The target is a nonstructural protein from an unclassified member of the Microviridae, a family of small bacteriophages with single-stranded DNA genomes. The chain shown may be only one domain of it.

Target sequence: MHRKRVTMIQKMFSIYDQKSGTFHVPFFKPTHGEAERDFRSAVNDPKSTLNQYPDDFDLYYLGEYDSNVGKFAPLDSPNHCLKAVQCVNPKPLQN

The binder is an antibody Fv, a heavy-chain variable domain paired with a light-chain one. Residues are numbered sequentially along each chain, not by an antibody scheme.

Starting design, heavy chain and light chain: VH: EVQLVESGGDLVKPGGSLKLSCAASRFTFSEYYMSWVRQTPDKRLEWVATILNKRGKKYYPDSVKGRFTISRDNAKNTLYLQMSSLRSEDTAMYYCARLYEWVPDYWGQGTSVTVSS VL: DVVMTQTPLSLPVSLGDQASISCRSSQSLQRSSGNNFLHWYLQKPGQSPKVLMYKLEPFNSGVSDRFSGSGSGTDFTLKISRVEAEDLGVYFCSQDFDLSITFGAGTKLELK

Predicted structure:
């Protein structure tokens, strides 16, 4: 089996719901940028709960996962990335 | 281009009340968060209030919380600031602002409020 | 409250000079992704403030490439490579890290 050391590390993220006091099922992305882009896209989707209640949701970074060895390296505590309420924008920036 | 026109600024005595208005045009007002930001006579800028566009949740700094109320009427494209228990430190030029995300990006011309005996 | 401290408060220049304005926050404005929640405004004489830099980058294509933002955490700098007359006015830094917006006291860029 061929593997690339650097491509086997995934970053683990979750969305915190202030009303329920719980984190959603976590998800993995290779970078913070990809997780934040997907989070911003969900916040600006009019069908999403994040769009309806943006003041209830925050994106957190939880740790890393090495898929090559099945080892999870959690942070000591979740690191805050974004507040959904700071991501709502009907007119995104243009280049 | 975005247009925001504030009105209702006046001279009032300490302890008094005043309601400011902001007429918005040339953008879809109901899709945007809106804020009030004031500039005091020494030219410092102070954020006063923010209101979300959907459920209308309101945010304030401690300096005005309980005394000021931000509100909006999306049918009239109008933002309001109800001020009560006014103090001399509330003397300022009050700007209406549209937000890009959480950052005021377009500001009106302002309306002047003076709180003096 | 996050206190924003700008230096200098007044910056006299000649046209064509390089200018540098400092902003320091009482708390880190950086999230785990490296994003800094630090912005710059310019208020030209007789006008209301306009956002110039958003998270250290030009807000839109109308912002001259003579402006650059740098720094991280608590220490930030706005630089103007060649000052033009249209750059004169008061520059404010601001933060929105935890939704409570605060501004620096301003730096007046003015002709000598």
């Amino acid at each position: 089996m061929h593997r690339k050391r650097v491509t086997m590390i995934q970053k683990m993220f979750s969305i915190y719901d202030q009303k329920s006091g719980t984190f959603h099922v976590p998800f993995f992305k290779p970078t913070h940028g990809e997780a934040e882009r997907d989070f911003r896209s969900a916040v600006n989707d009019p069908k999403s709960t994040l769009n309806q209640y943006p003041d209830d949701f925050d994106l957190y970074y939880l740790g890393e996962y090495d898929s090559n060895v099945g080892k999870f390296a959690p942070l000591d505590s979740p690191n805050h990335c974004l507040k959904a309420v700071q991501c709502v924008n009907p007119k995104p920036l243009q280049n | 281009e975005v247009q925001l026109v504030e009105s209702g600024g006046d001279l009032v005595k300490p302890g008094g009340s005043l309601k400011l208005s902001c007429a918005a045009s040339r953008f879809t007002f109901s899709e945007y968060y809106m804020s009030w930001v004031r500039q005091t006579p020494d030219k410092r800028l102070e954020w006063v209030a923010t209101i979300l566009n959907k459920r209308g949740k309101k945010y304030y700094p401690d300096s005005v919380k309980g005394r000021f109320t931000i509100s909006r009427d999306n049918a009239k494209n109008t933002l309001y600031l109800q001020m009560s228990s006014l103090r001399s430190e509330d003397t300022a030029m009050y700007y209406c602002a549209r937000l890009y995300e959480w950052v005021p990006d377009y500001w009106g011309q302002g309306t002047s409020v003076t709180v003096s005996s | 409250d996050v206190v924003m401290t700008q230096t200098p408060l007044s910056l006299p220049v000649s046209l064509g000079d390089q200018a540098s304005i400092s902003c320091r926050s009482s708390q880190s404005l950086q999230r785990s992704s490296g994003n800094n929640f630090l912005h710059w405004y310019l208020q030209k004489p007789g006008q209301s403030p306009k956002v110039l830099m958003y998270k250290l980058e030009p807000f839109n294509s109308g912002v001259s490439d003579r402006f650059s933002g740098s720094g991280s955490g608590t220490d930030f700098t706005l630089k103007i490579s060649r000052v033009e007359a249209e750059d004169l006015g008061v520059y404010f830094c601001s933060q929105d890290f935890d939704l409570s917006i605060t501004f620096g006291a301003g730096t007046k860029l003015e002709l000598k």

No laboratory affinity measurements lie behind what follows; the structures and the verdicts on binding are all computed predictions.

In its modelled pose, the starting design gripped a surface built from helices, strands and a loop. Heavy-chain Glu31 and Tyr32 packed on target Pro90, while heavy-chain Tyr33 rested on target Val85 and Val88. Heavy-chain Glu101 formed a salt bridge with target Arg40, next to heavy-chain Trp102 on target Val85 and Gln86. On the other side, light-chain Ser33 and Asn35 hydrogen-bonded to target Glu36, light-chain Arg31 reached target His80, and light-chain Asp96 and Leu99 met target Gln86. This was the first baseline; each design below was compared with the baseline of its moment.

## Heavy-chain E101N

Carrying E101N, the binder was probably a much weaker binder than the baseline. Heavy-chain Glu101, in CDR-H3, had paired its negative charge with target Arg40 and packed on target Gln86 and Cys87. Asparagine is polar but uncharged, so it could not have kept that salt bridge, which is the likeliest reason for the drop. The model gave no reliable placement for the new side chain. The baseline stayed as it was.

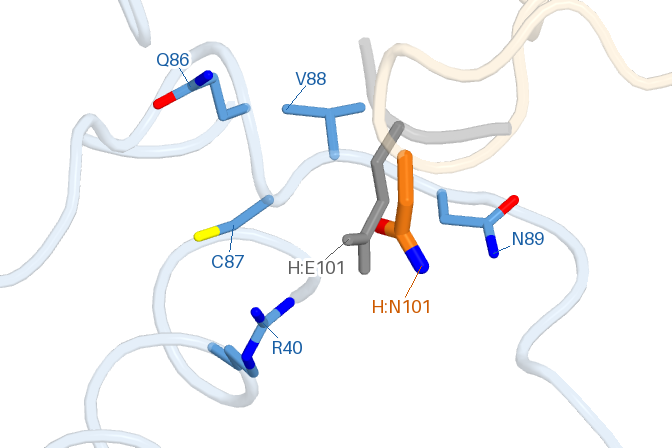
Heavy-chain E101N laid onto the earlier design's pose, with the old side chain in gray, the new one in orange, and target Arg40, Gln86, Cys87, Val88 and Asn89 in blue. These views use one predicted model apiece and draw its polar contacts as dashes; the text follows the consensus of the predictions, so the two can differ.

## Light-chain F97Y

For the binder carrying F97Y, the association with the target was predicted to be disfavored relative to the baseline. Light-chain Phe97, in CDR-L3, sat at the margin of the interface, with only slight contact to target Lys83 and Gln86. Tyrosine kept the same slight contacts while adding a polar hydroxyl, so the contacts do not explain the loss. Phenylalanine was kept.

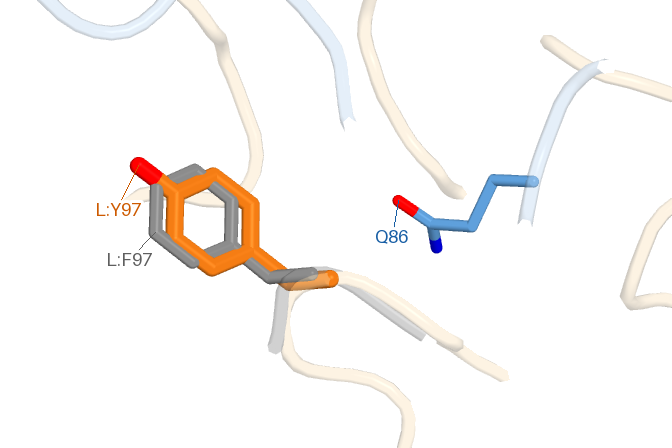
Light-chain F97Y beside target Gln86.

## Heavy-chain W102I

Grafting W102I onto the baseline was predicted to loosen its grip on the target, and by a large margin. Heavy-chain Trp102, in CDR-H3, had laid a broad aromatic ring over target Val85 and Gln86. Isoleucine is greasy too, but smaller and not aromatic, so it probably could not cover the same surface. Its position was not modelled with confidence. Tryptophan stayed in the baseline.

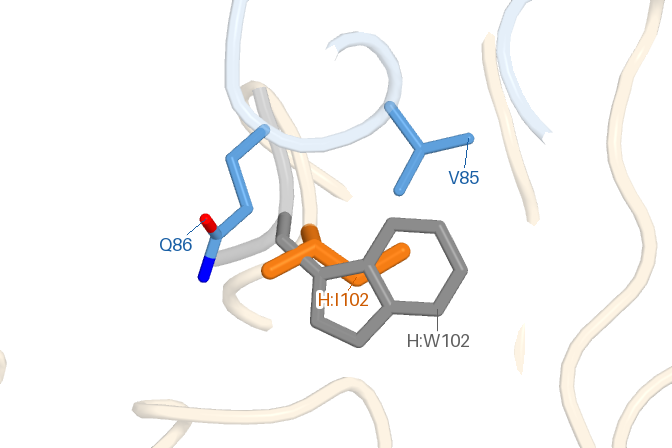
Heavy-chain W102I with target Val85 and Gln86.

## Light-chain F37Y with light-chain D96S

Here's the takeaway for F37Y and D96S together: binding was predicted to improve. Light-chain Phe37, in CDR-L1, had only grazed target Leu82 and Gln86; as tyrosine it lay near target Glu36, Arg40 and Leu82. Light-chain Asp96, in CDR-L3, had bonded to target Gln86 through both its backbone and its side chain, and serine kept only the backbone bond. Elsewhere, heavy-chain Glu101 gained hydrogen bonds to target Asn89 and, backbone to backbone, to target Val88. Light-chain Arg31 exchanged its bond to target His80 for one to the backbone of target Cys81.

One plausible reading is that the backbone bond at position 96 mattered more than the charged side chain, but the two mutations were never separated, so neither can claim the gain. Both were carried into the new baseline.

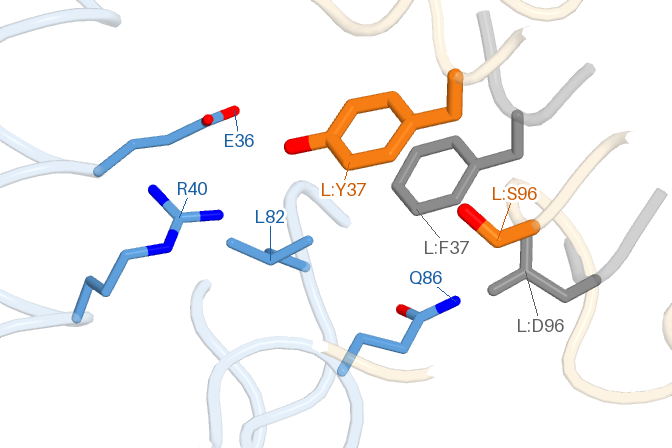
Light-chain F37Y and D96S with target Glu36, Arg40, Leu82 and Gln86.

## Light-chain S33N

Carrying S33N, the binder was probably a far weaker binder than the baseline. Light-chain Ser33, in CDR-L1, packed on target His32 and Glu36 and hydrogen-bonded to Glu36. Asparagine kept the hydrogen bond and the His32 contact but lost the packing on Glu36. Neighbors shifted as well: light-chain Arg31 let go of target Leu82, and light-chain Ser32 no longer packed on target His32. Asparagine is larger than serine, and the spot may have little room to spare. Serine stayed.

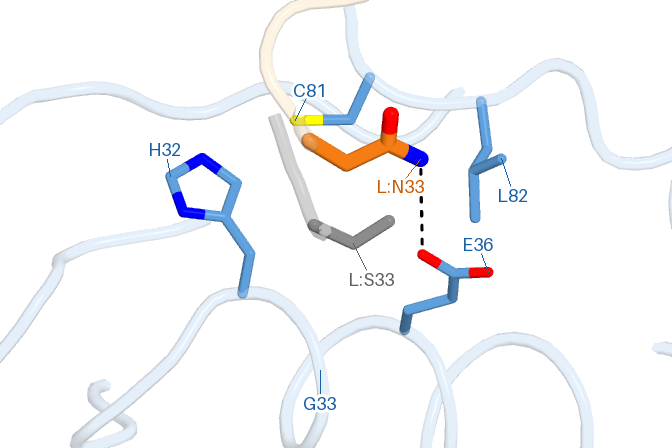
Light-chain S33N with target His32, Gly33, Glu36, Cys81 and Leu82.

## Heavy-chain Y32I with light-chain F97H

For the binder carrying Y32I and F97H, the association with the target was predicted to be disfavored relative to the baseline. Heavy-chain Tyr32, in CDR-H1, packed on target Pro90, and isoleucine still did, though without an aromatic ring. Light-chain Phe97 now held target Gln86 through its backbone, a bond that histidine preserved. Heavy-chain Glu31 lost its packing on Pro90, while heavy-chain Arg98 and Tyr100 gained some there. With the main contacts largely kept, the model does not show which mutation did the harm. Neither was adopted.

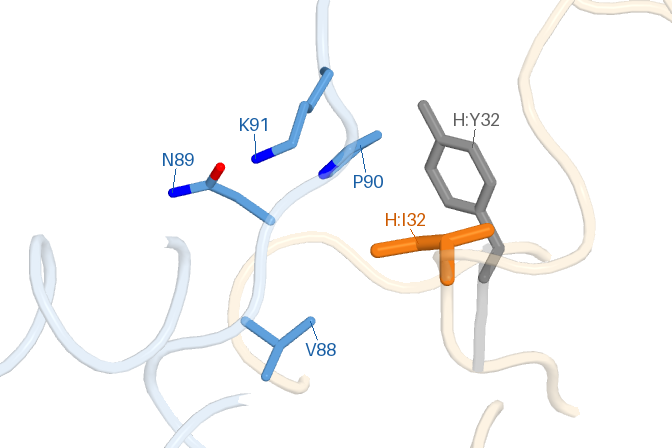
Heavy-chain Y32I with target Val88, Asn89, Pro90 and Lys91.

## Light-chain S32L

Grafting S32L onto the baseline was predicted to improve its grip on the target. Light-chain Ser32, in CDR-L1, had packed on target His32 and hydrogen-bonded to it. Leucine gave up that bond but packed on both His32 and target Tyr61. The larger, greasy side chain probably suited these two ring-bearing residues better than a small polar one. Light-chain Asn35 and Tyr37 also gained hydrogen bonds to target Glu36. Leucine joined the baseline.

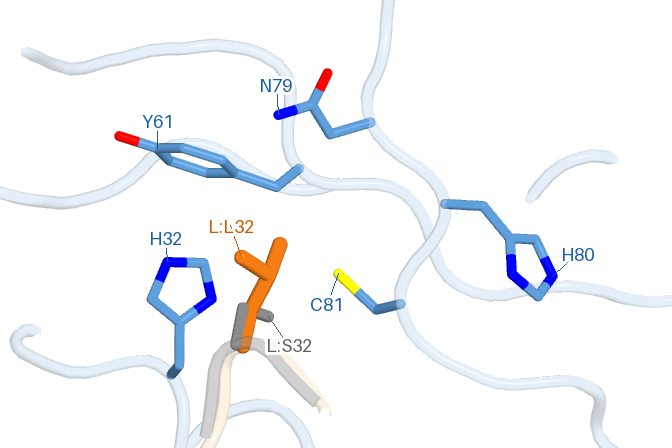
Light-chain S32L with target His32, Tyr61, Asn79, His80 and Cys81.

## Heavy-chain E101D

Here's the takeaway for E101D: binding was predicted to deteriorate. By this point heavy-chain Glu101 bridged to target Arg40, bonded to target Val88 and Asn89, and packed on Arg40, Cys87 and Asn89. Aspartate carries the same charge and kept the salt bridge and both hydrogen bonds, but it lost the packing on Arg40 and Cys87. Its shorter side chain is the likely reason. Charge alone, it seems, was not enough here; glutamate's length counted too, and it remained in the baseline.

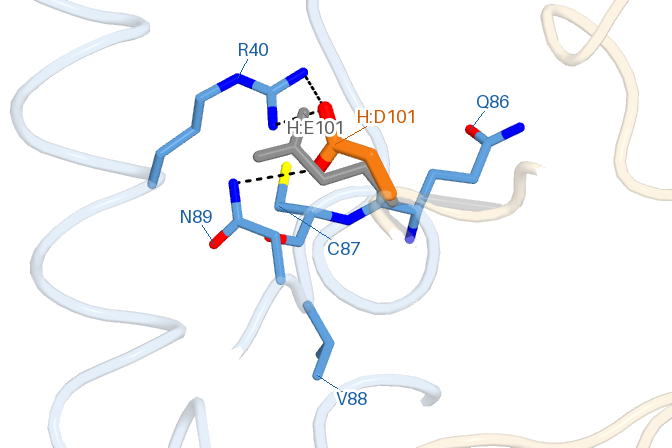
Heavy-chain E101D with target Arg40, Gln86, Cys87, Val88 and Asn89.

## Heavy-chain Y100F with light-chain L32S

Carrying Y100F and L32S, the binder was probably a weaker binder than the baseline. Heavy-chain Tyr100, in CDR-H3, packed on target Asn89, and phenylalanine did the same. Light-chain L32S undid the earlier change: serine regained its hydrogen bond to target His32 but lost the packing on target Tyr61. That reversal may account for the drop, since the opposite change alone had been predicted to help. What Y100F contributed cannot be told. The baseline kept Tyr100 and Leu32.

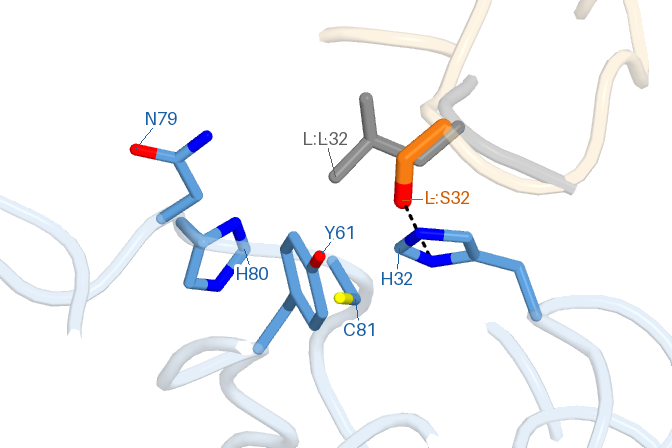
Light-chain L32S with target His32, Tyr61, Asn79, His80 and Cys81.

## Light-chain S61G

For the binder carrying S61G, the association with the target was predicted to be on par with the baseline. Light-chain Ser61, in CDR-L2, had no lasting contact with the target, and neither did glycine. With no contact to lose, a neutral result is unsurprising. The mutation was not carried forward.

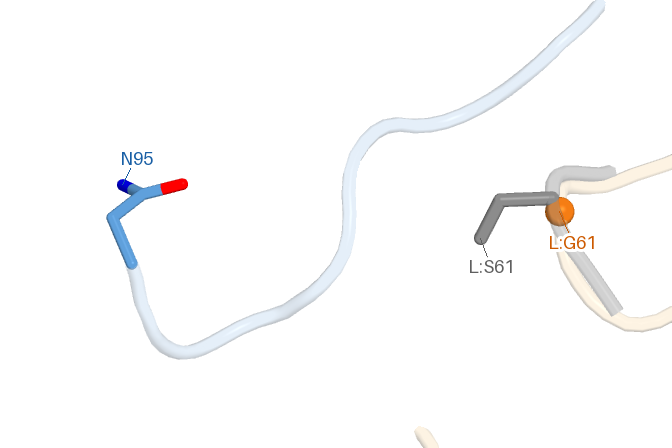
Light-chain S61G, with target Asn95 drawn.

## Light-chain F59V

Grafting F59V onto the baseline was predicted to leave its grip on the target essentially unchanged. Light-chain Phe59, in CDR-L2, had packed on target Leu93 in the starting design, but that contact no longer held steadily in the baseline. Valine made no steady contact either, so the smaller side chain probably had little to give up. Phenylalanine stayed.

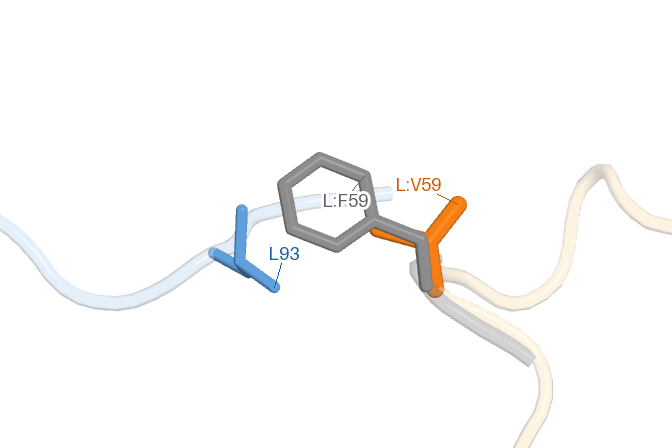
Light-chain F59V with target Leu93.

## Heavy-chain Y59S with light-chain S33K

Here's the takeaway for Y59S and S33K together: binding was predicted to deteriorate sharply. Heavy-chain Tyr59, in CDR-H2, only brushed target Asp55, whereas light-chain Ser33 packed on target His32 and Glu36 and hydrogen-bonded to Glu36. Lysine's positive charge might look attractive beside Glu36, yet it is much bulkier than serine, which may have outweighed the charge. Neither new side chain was placed reliably, and the two effects cannot be separated. Both mutations were dropped.

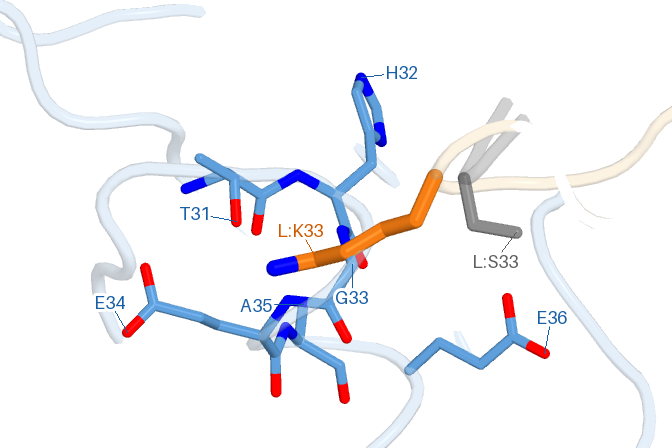
Light-chain S33K laid onto the earlier design's pose, with target Thr31, His32, Gly33, Glu34, Ala35 and Glu36.

## Light-chain S96G

Carrying S96G, the binder was probably a much weaker binder than the baseline. Light-chain Ser96 held target Gln86 through its backbone, and glycine kept that bond. The visible losses lay elsewhere: heavy-chain Arg55 no longer formed salt bridges with target Asp55 and Asp56. Losing those charge pairs may have contributed, but the contacts do not show why a change at position 96 would cause it. Serine stayed.

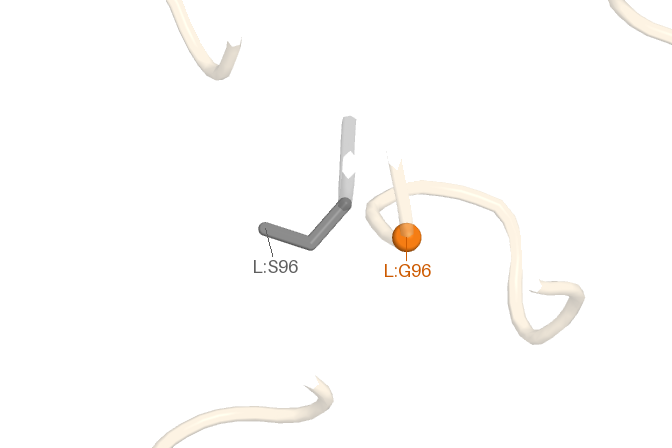
Light-chain S96G, with no target residue close enough to be drawn.

## Heavy-chain Y33F

For the binder carrying Y33F, the association with the target was predicted to be favored over the baseline. Heavy-chain Tyr33, in CDR-H1, packed on target Val85 and Val88, and phenylalanine packed on the same pair. The mutation removed only a hydroxyl, which had no recorded bond to the target. A wholly nonpolar ring probably suits two valines better. Phenylalanine entered the baseline.

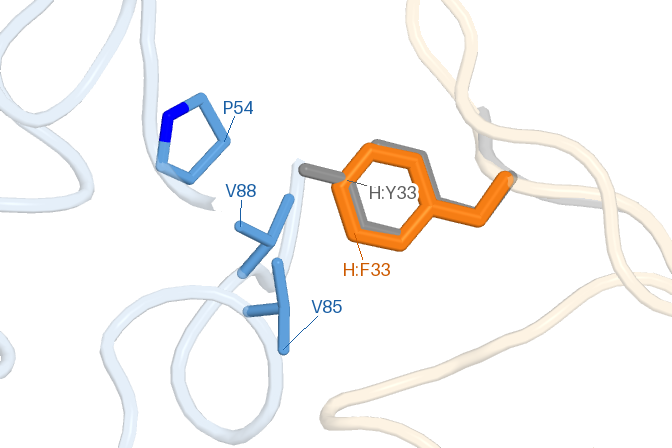
Heavy-chain Y33F with target Pro54, Val85 and Val88.

## Light-chain S33T with light-chain L99E

Grafting S33T and L99E onto the baseline was predicted to loosen its grip on the target severely. Threonine kept the hydrogen bond to target Glu36 but lost the packing on target His32. Light-chain Leu99, in CDR-L3, had packed on target Lys83 and Gln86; glutamate gained a salt bridge with Lys83 but lost the Gln86 contact. That new charge pair evidently did not rescue the predicted binding, though the mutations' separate effects are unknown. The baseline was left alone.

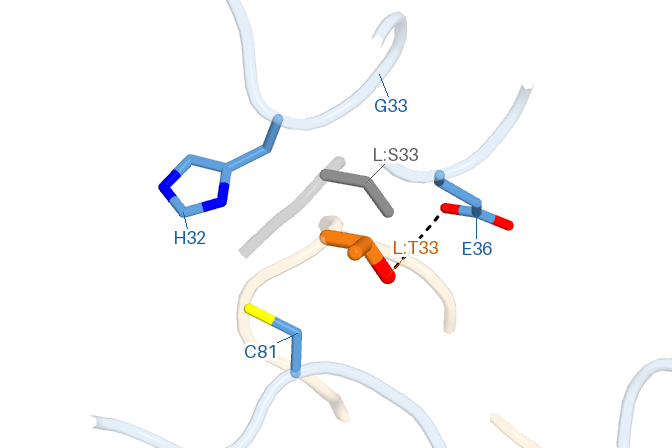
Light-chain S33T with target His32, Gly33, Glu36 and Cys81.

## The final design

The overall best was the baseline set by heavy-chain Y33F, which also carries light-chain F37Y, D96S and S32L. It was predicted to bind far better than the starting design.

Final design, heavy chain and light chain: VH: EVQLVESGGDLVKPGGSLKLSCAASRFTFSEYFMSWVRQTPDKRLEWVATILNKRGKKYYPDSVKGRFTISRDNAKNTLYLQMSSLRSEDTAMYYCARLYEWVPDYWGQGTSVTVSS VL: DVVMTQTPLSLPVSLGDQASISCRSSQSLQRLSGNNYLHWYLQKPGQSPKVLMYKLEPFNSGVSDRFSGSGSGTDFTLKISRVEAEDLGVYFCSQSFDLSITFGAGTKLELK

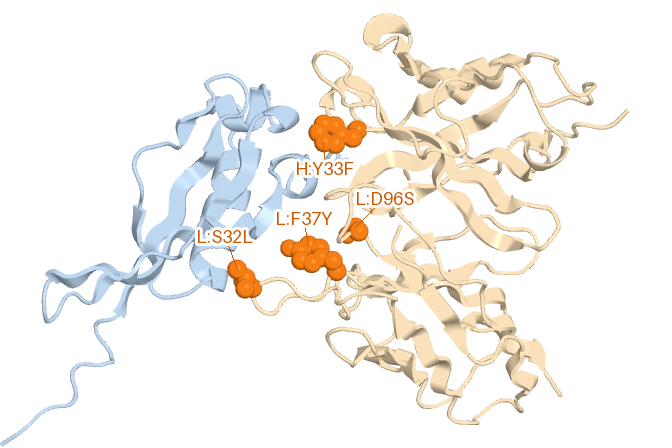
The whole final complex, with the target in pale blue, the binder in pale orange, and the side chains that differ from the start as orange spheres.

## What this target wants from a binder

The predictions favor a heavy chain that meets target Arg40 with glutamate at position 101: losing the charge was costly, and shortening the side chain also hurt. They favor tryptophan at 102 over target Val85 and Gln86, and phenylalanine at 33 against Val85 and Val88. Tyrosine at 32, over target Pro90, is worth keeping, though its replacement was tested only alongside another mutation.

On the light chain, they favor leucine at 32, against target His32 and Tyr61, and a small serine at 33, beside target Glu36. Asparagine failed there by itself; lysine and threonine failed only in company. Serine at 96 looks better than glycine, while its advantage over aspartate is tied up with tyrosine at 37. Phenylalanine at 97 was preferred to tyrosine, and histidine fared no better in a paired test. Leucine at 99 is the cautious choice, since glutamate was tried only in a pair.

What to avoid, then, is giving up the charge that faces Arg40, shrinking the aromatic surface over Val85, or crowding the spot beside Glu36. Light-chain positions 59 and 61, which lack steady contacts, appear tolerant of the changes tried and offer little predicted gain.